# Changing a nanobody against a Collierbacteria ferredoxin

Target, ferredoxin from Candidatus Collierbacteria: MSDPRLKRKFIVSIDPERCIGCGSCESISELIFKLNEKGVAEVRSQDGDDEDKLLAAQSCPTNAIKVVDLETGEVQWPKVKIQKGGEEGEE

Starting nanobody, numbered sequentially: EVQLQASGGGLVQAGGSLRLSCAASGSIFKIYFMAWYRQSPGKERELVAKSIRRGTYYADSVKGRFTISNDAAKNTVDLQMNSLKPEDTAVYYCNAFVIDYSLGTDNAYDVWGQGTQVTVSS

The two are predicted to dock like this:
Amino acid sequence: MSDPRLKRKFIVSIDPERCIGCGSCESISELIFKLNEKGVAEVRSQDGDDEDKLLAAQSCPTNAIKVVDLETGEVQWPKVKIQKGGEEGEE
Amino acid sequence: EVQLQASGGGLVQAGGSLRLSCAASGSIFKIYFMAWYRQSPGKERELVAKSIRRGTYYADSVKGRFTISNDAAKNTVDLQMNSLKPEDTAVYYCNAFVIDYSLGTDNAYDVWGQGTQVTVSS
Repeated sequence: MSDPRLKRKFIVSIDPERCIGCGSCESISELIFKLNEKGVAEVRSQDGDDEDKLLAAQSCPTNAIKVVDLETGEVQWPKVKIQKGGEEGEE
Repeated sequence: EVQLQASGGGLVQAGGSLRLSCAASGSIFKIYFMAWYRQSPGKERELVAKSIRRGTYYADSVKGRFTISNDAAKNTVDLQMNSLKPEDTAVYYCNAFVIDYSLGTDNAYDVWGQGTQVTVSS
């Protein structure tokens, strides 16, 4: 069997300027996320479950959490809609 | 904090070659990806070449003419640009996706170098 970590490992990237401190990411996984004393989400560990990374990013009300596929370098969340010559993902 | 330094731009005649170089520096960090982007006048910044764990990606407009290469020991990425055309004229930007462990967090983020101008005269 292929090593799932080699094929599906996600990396989370938090933009602290967007984070409002709602706590949903920490509730989803205390392994991966915690709120610091400023009320901003931080990444505690990248070694948590990839599904939790996606769920936390999708649950973030301000889209402060980006998820990147380690194998391809492609952004998995937020979703970027690319049209020819446009910046689709900004909507 | 991680910083990227790019060099190698300049003016060249069509059909010529240039080599861009980008070096990452910092105390304790890990690089996941390094890439070159470019932005032509009146256009959006576009990915030119990307070095990923299992290979390389090239934009269709540069395939066969440009070669990206990394040296993991030196934390550098180079872009060899051959058979240059006037349409390759742009500001070229080095990019890396990193974790800087000296910040006390496992957060990952993009770092960008200063742009370097490449001008190809016809």

Every structure and outcome here is a computed prediction, with no binding measured.

## Trial 1

I'm worried T105N might wreck binding. Should I be?

Prediction: No, it should enhance it. In the binder's CDR3, Thr105 hydrogen-bonds to the backbone of target Val43, whereas Asn105 rests against target Glu42. A polar amide may suit that acidic neighbor. T105N enters the parent sequence, the best design so far.

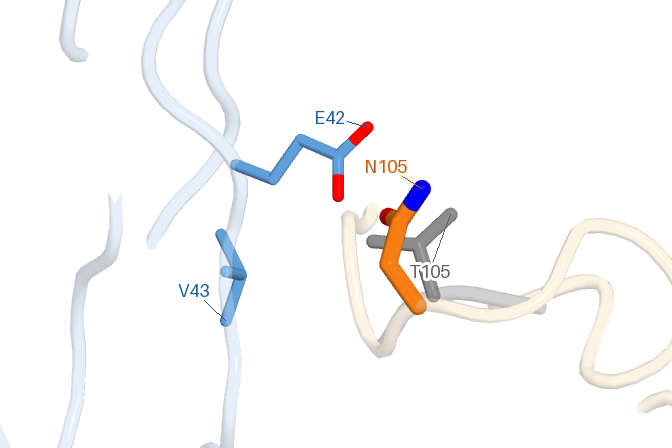
T105N near target Glu42 and Val43, with the old side chain gray, the new one orange and target residues blue. Here and below, any dashes link polar atoms that lie close in one sampled model; the text counts only contacts that most of the models share.

## Trial 2

Do N105F and D110E together help, hurt or make no difference?

Prediction: They hurt badly. The parent's Asn105 contact with target Glu42 and Asp110 salt bridge to target Lys66 give way to an uncertain binding pose. The bulky ring or the longer acid could be responsible.

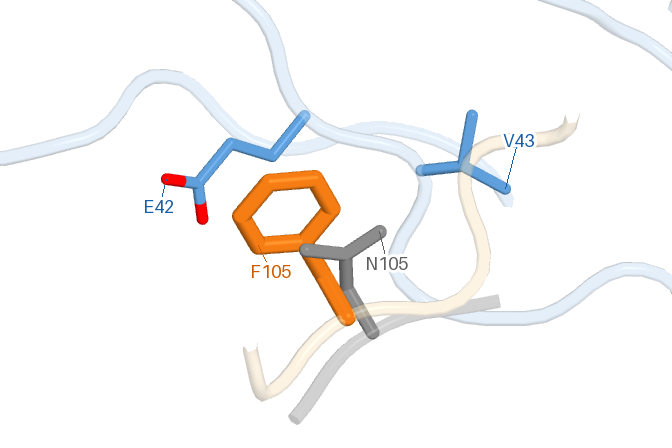
N105F beside target Glu42 and Val43.

## Trial 3

Does R54H sacrifice binding strength?

Prediction: No, strength is roughly preserved. Arg54 in CDR2 lies against target Glu71, and histidine hydrogen-bonds to it instead, apparently an even trade. The parent keeps arginine.

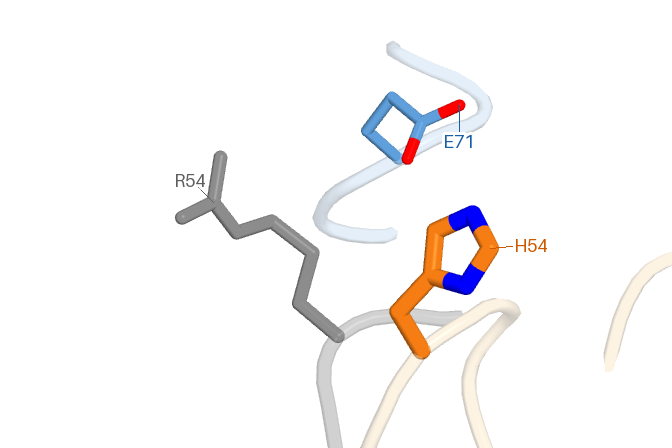
R54H beside target Glu71.

## Trial 4

Should D106T be considered a downgrade from the parent sequence?

Prediction: Yes, a large one. Threonine keeps this CDR3 position's main-chain hydrogen bonds with target Val43 and Gln46 and adds a bond to the Val43 backbone. However, it loses aspartate's packing against target Val43, Arg44 and Ser45. An unbranched acid probably fits better beside this arginine-bearing loop.

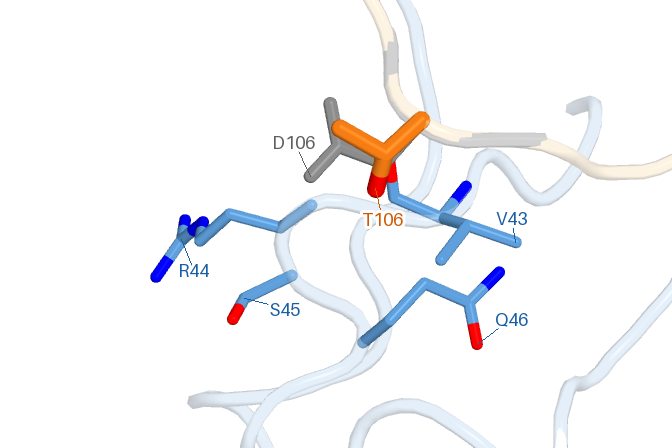
D106T with target Val43, Arg44, Ser45 and Gln46.

## Trial 5

Does pairing D106M with N107M weaken the interaction?

Prediction: Yes, severely, and the binder cannot be placed reliably. In the parent, Asp106 holds target residues 43 to 46, while Asn107 touches target Ile14 and Val43 and bonds to the Ile14 backbone. Methionines lack those polar groups, a plausible cause, though neither change is tested alone.

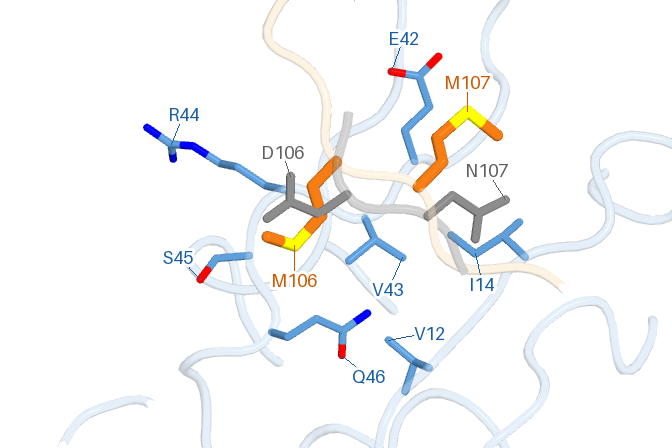
D106M and N107M near target Ile14 and Val43 through Gln46.

## Trial 6

Should I worry about combining F97L and D106E?

Prediction: Yes, binding worsens. Phe97 in CDR3 covers target Ile11, Ser13 and Val68, but leucine only grazes Ile11. Glu106 keeps most of aspartate's contacts and adds a bond to the backbone of target Gln46. Binder Ile99 and Ala108 pick up contacts with target Ile11, and Ala108 bonds to target Val12, without rescuing the pair. Losing the ring is the likelier cause.

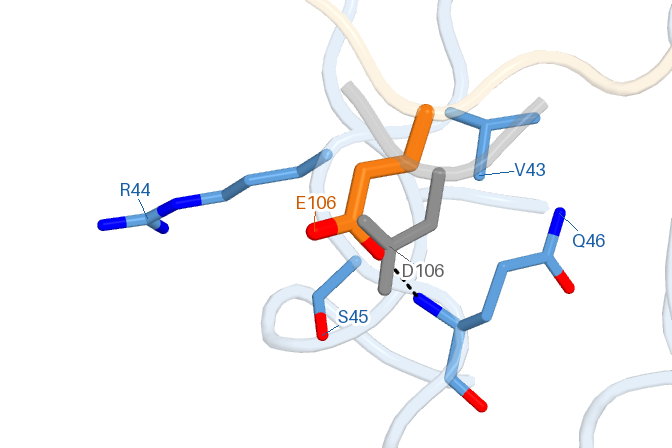
D106E with target Val43, Arg44, Ser45 and Gln46.

## Trial 7

How does F33H rate: helpful, harmful or neutral?

Prediction: Harmful. Phe33 in CDR1 sits against target Val68, Leu70 and Gly73, while histidine merely brushes Val68 and Gly73. Binder Asp106 also loses its packing on target Arg44. A polar ring seems poorly matched to this greasy patch.

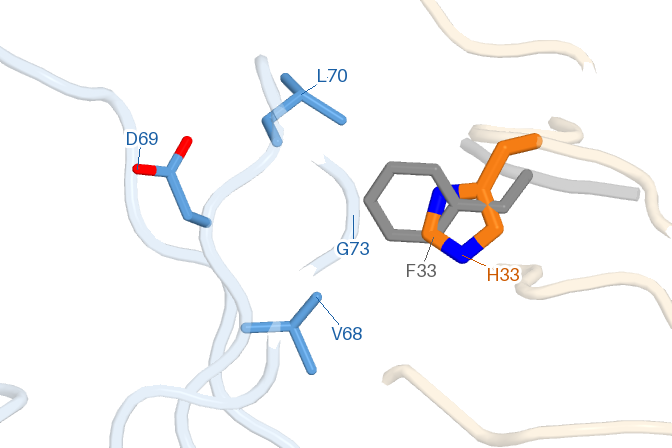
F33H near target Val68, Leu70 and Gly73.

## Trial 8

Do Y32E and K50F cost binding strength?

Prediction: Yes, a great deal, and no dependable pose emerges. The parent's Tyr32 in CDR1 leans on target Ile11 and Leu70, and its Lys50 in CDR2 bonds to the backbone of target Gly73. Putting a charge against hydrophobic residues or removing that hydrogen-bond donor could each do the damage.

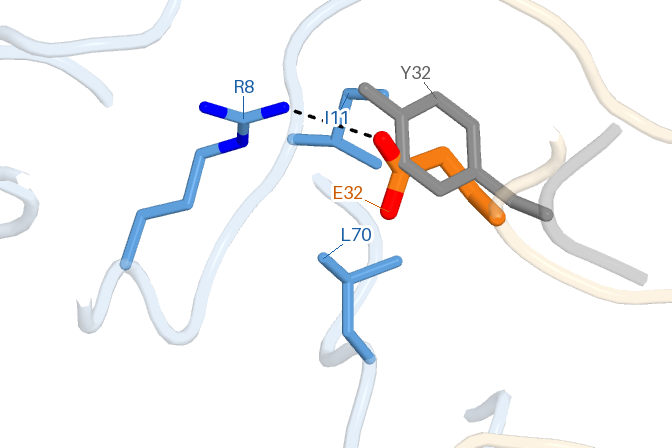
Y32E near target Arg8, Ile11 and Leu70.

## Trial 9

We would like to know whether F33Y with F97L is a step down from the parent sequence.

Prediction: Yes, a steep one. Tyr33 keeps only a faint touch on target Val68, and Leu97 skims target Ile11, Ser13 and Val68, where both phenylalanines packed well. Binder Asp106 gains a bond to the backbone of target Gln46, but loosening two neighboring hydrophobic contacts probably outweighs it.

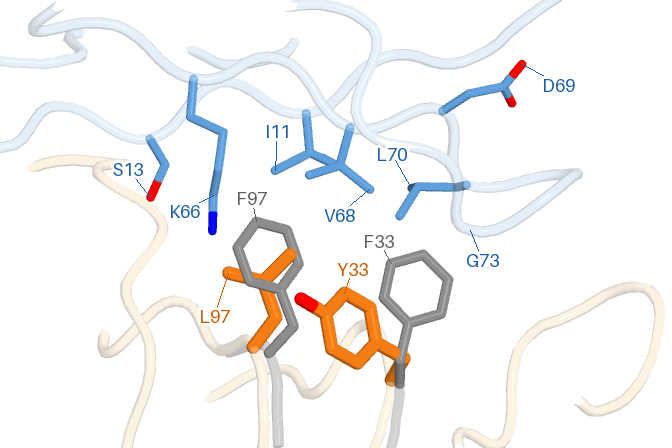
F97L and F33Y near target Ile11, Ser13, Val68, Leu70 and Gly73.

## Trial 10

Do Y57L and A108K weaken the interaction with the target?

Prediction: Yes, greatly, leaving the pose in doubt. The parent's Tyr57 in CDR2 has no stable target contact, whereas the backbone of its Ala108 in CDR3 bonds to target Ser13. A long lysine might crowd that close approach, although the pair cannot isolate it.

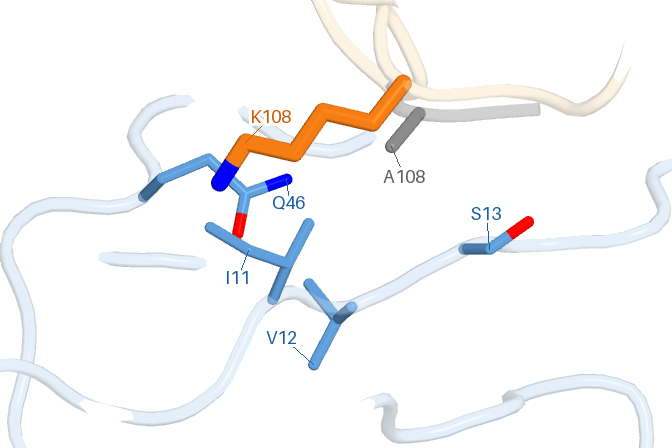
A108K laid onto the parent's pose, near target Ile11, Val12, Ser13 and Gln46.

## Trial 11

I'm worried Y57I plus D106E might spoil binding. Will it?

Prediction: No, it should improve it. Binder position 57 makes no lasting contact before or after. Glu106 gives up packing on target Val43 but keeps Arg44, Ser45 and the main-chain bonds, and its longer acid reaches the Gln46 backbone. Binder Asn105 now bonds to target Glu42, and binder Asn107 trades its Ile14 contacts and Val43 packing for a bond to the target's Val43 backbone. Credit cannot be divided, and both changes join the parent.

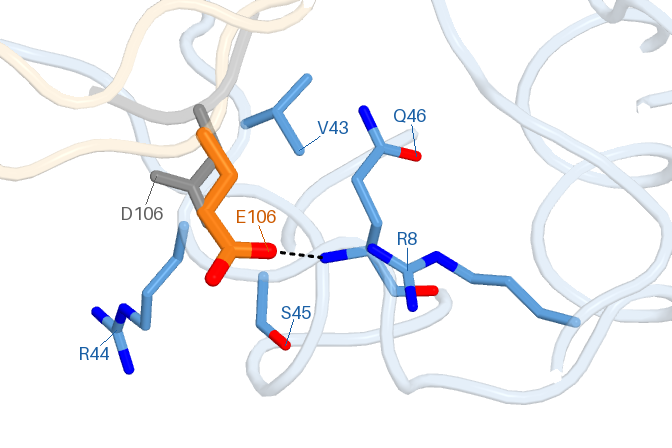
D106E with target Arg8 and Val43 through Gln46.

## Trial 12

What is the verdict on F33I with I99T: helps, hurts or neutral?

Prediction: Helps. Ile33 stays hydrophobic and retains target Leu70, giving up Val68 and Gly73. In CDR3, Thr99 loses isoleucine's glancing contact with target Gln46. Binder Arg53 gains bonds to the backbones of target Arg8 and Leu70, binder Asn107 bonds to target Ile14 again instead of Val43, and binder Asn105 loses its bond to target Glu42. The gain may come from this resettling. Both changes are kept.

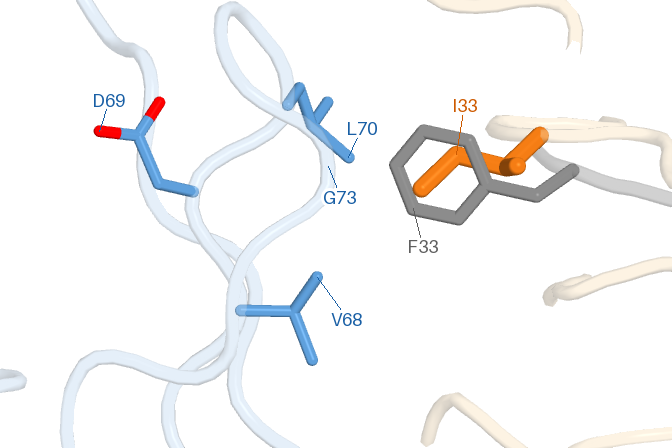
F33I near target Val68, Leu70 and Gly73.

## Trial 13

Does N105L give up binding strength?

Prediction: Yes, strength drops. Asn105 now only brushes target Glu42 and Val43, while leucine packs against Glu42. Closer contact evidently isn't enough, perhaps because a hydrocarbon offers the acid no polar partner.

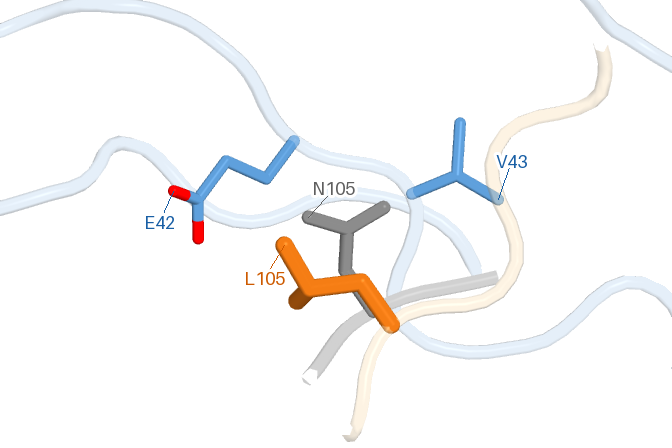
N105L beside target Glu42 and Val43.

## Trial 14

Is F97G a downgrade from the parent sequence?

Prediction: Yes, a major one. Glycine abandons all packing on target Ile11, Ser13 and Val68. Binder Ile33 also loses target Leu70, binder Asn107 loses target Ile14, and binder Glu106 approaches the like-charged target Asp47. New hydrogen bonds to target Glu42 and Val43 do not compensate, suggesting that the ring steadies the whole interface.

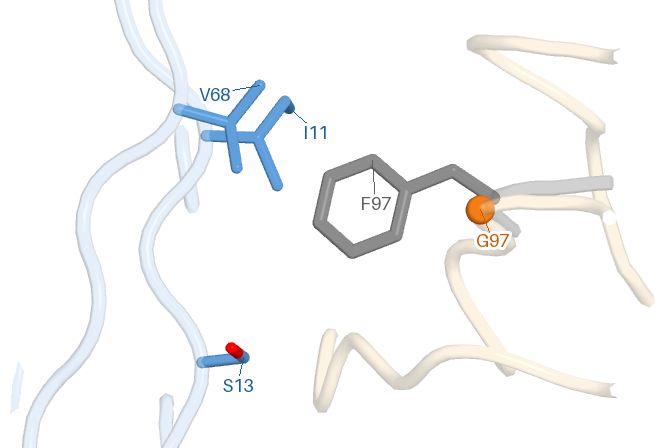
F97G opposite target Ile11, Ser13 and Val68.

## Trial 15

Do I28D and I33Y loosen the binder's hold?

Prediction: Yes, the interaction weakens. CDR1 position 28 has no consistent target contact with either residue. Tyr33 replaces isoleucine's packing on target Leu70 with light touches on Val68 and Leu70. This fits a dislike of polar rings here, though Asp28 may contribute.

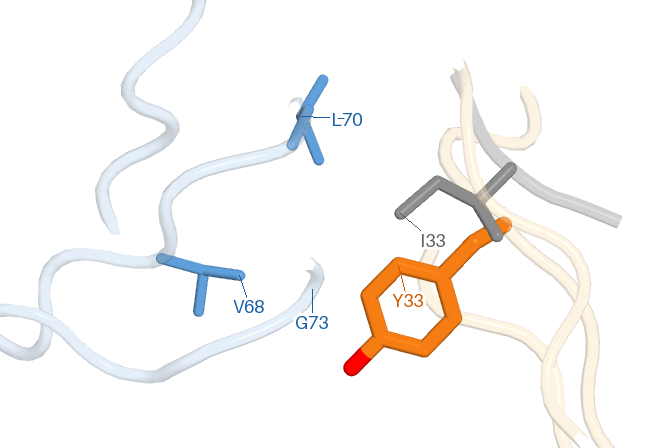
I33Y near target Val68, Leu70 and Gly73.

## Trial 16

Should I fear that R53W will wreck binding?

Prediction: No, it seems to leave binding about the same. Tryptophan loses this CDR2 arginine's salt bridge to target Glu71 and bond to the backbone of target Arg8, and binder Arg54 slips off Glu71. Packing on target Leu70 and Glu71 and the main-chain bond with Leu70 survive, and may matter more. Arg53 stays.

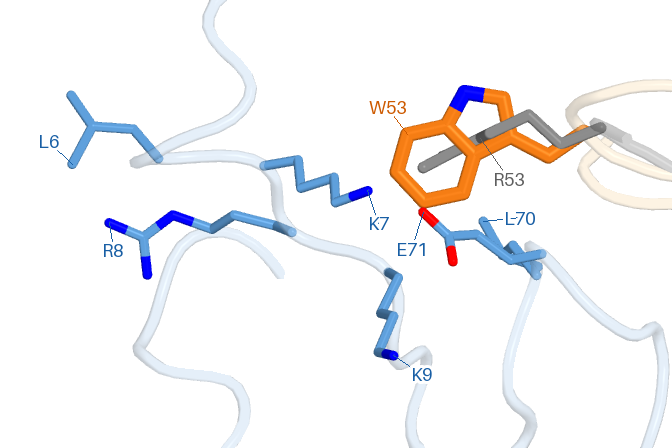
R53W near target Arg8, Leu70 and Glu71.

## Trial 17

Would you rate R54F as helpful, harmful or neutral?

Prediction: Helpful, and it enters the parent. Both side chains lie against target Glu71, so the contacts don't explain the gain. Together with the neutral histidine result, it suggests that binder position 54 needs no positive charge.

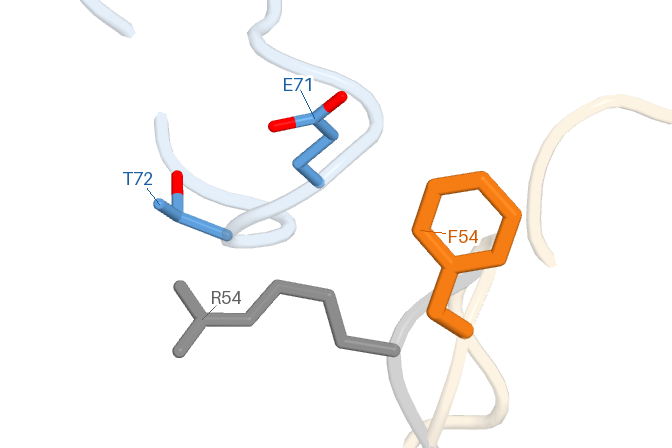
R54F beside target Glu71 and Thr72.

## Trial 18

Do I57K and N107P sacrifice binding strength?

Prediction: Yes, heavily. Where Ile57 grazed target Thr72, lysine bonds to its backbone and forms a salt bridge with target Glu74. Pro107, however, loses asparagine's bond and packing with target Ile14 and scarcely reaches Val43. Binder Glu106 trades target Arg44 for a salt bridge with target Arg8, binder Asn105 meets Arg44, and binder Lys30 nears the like-charged Arg8. Proline may distort CDR3, though its effect is not isolated.

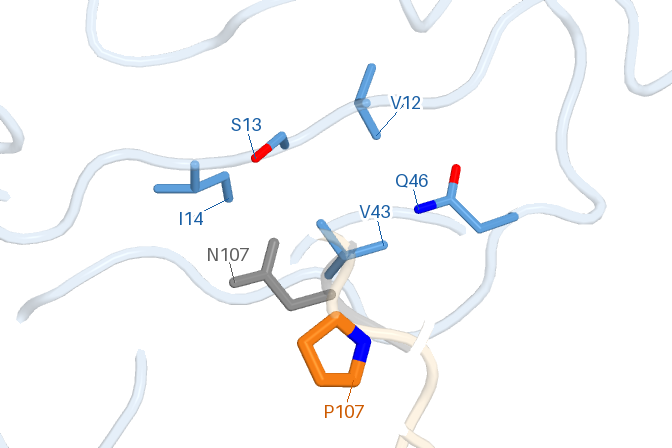
N107P near target Val12, Ser13, Ile14, Val43 and Gln46.

## What this target wants

The best design carries F33I, R54F, Y57I, I99T, T105N and D106E. It has a confidently modelled interface and is predicted to bind far better than the start.

Final sequence: EVQLQASGGGLVQAGGSLRLSCAASGSIFKIYIMAWYRQSPGKERELVAKSIRFGTIYADSVKGRFTISNDAAKNTVDLQMNSLKPEDTAVYYCNAFVTDYSLGNENAYDVWGQGTQVTVSS

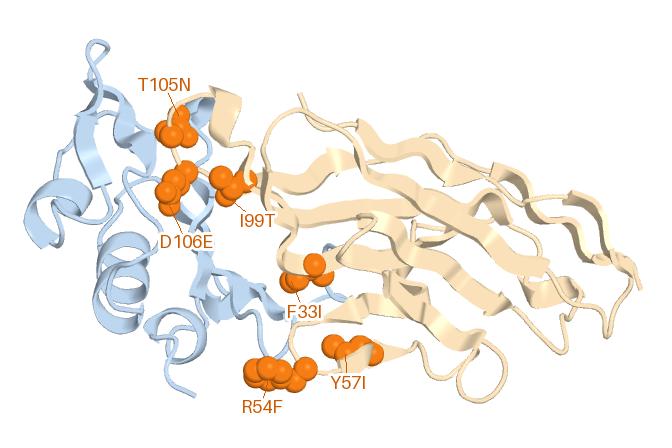
The final complex, with the target pale blue, the binder pale orange and changed side chains as orange spheres.

The predictions favor hydrophobic cover for target Ile11, Val68 and Leu70, supplied by binder Phe97, Tyr32 and a nonpolar residue such as isoleucine at 33. Along target residues 42 to 46, they favor asparagine at binder position 105 and an acid at 106. Near target Glu71, binder position 54 does well with phenylalanine, and 53 accepts arginine or tryptophan.

Binder Lys50, Asn107, Ala108 and Asp110 make polar contacts with target Gly73, Ile14, Ser13 and Lys66, respectively. They look worth keeping, though each was changed only in a pair. The predictions argue against shrinking binder position 97, or placing a polar ring at 33, a large hydrophobic side chain at 105 or threonine at 106.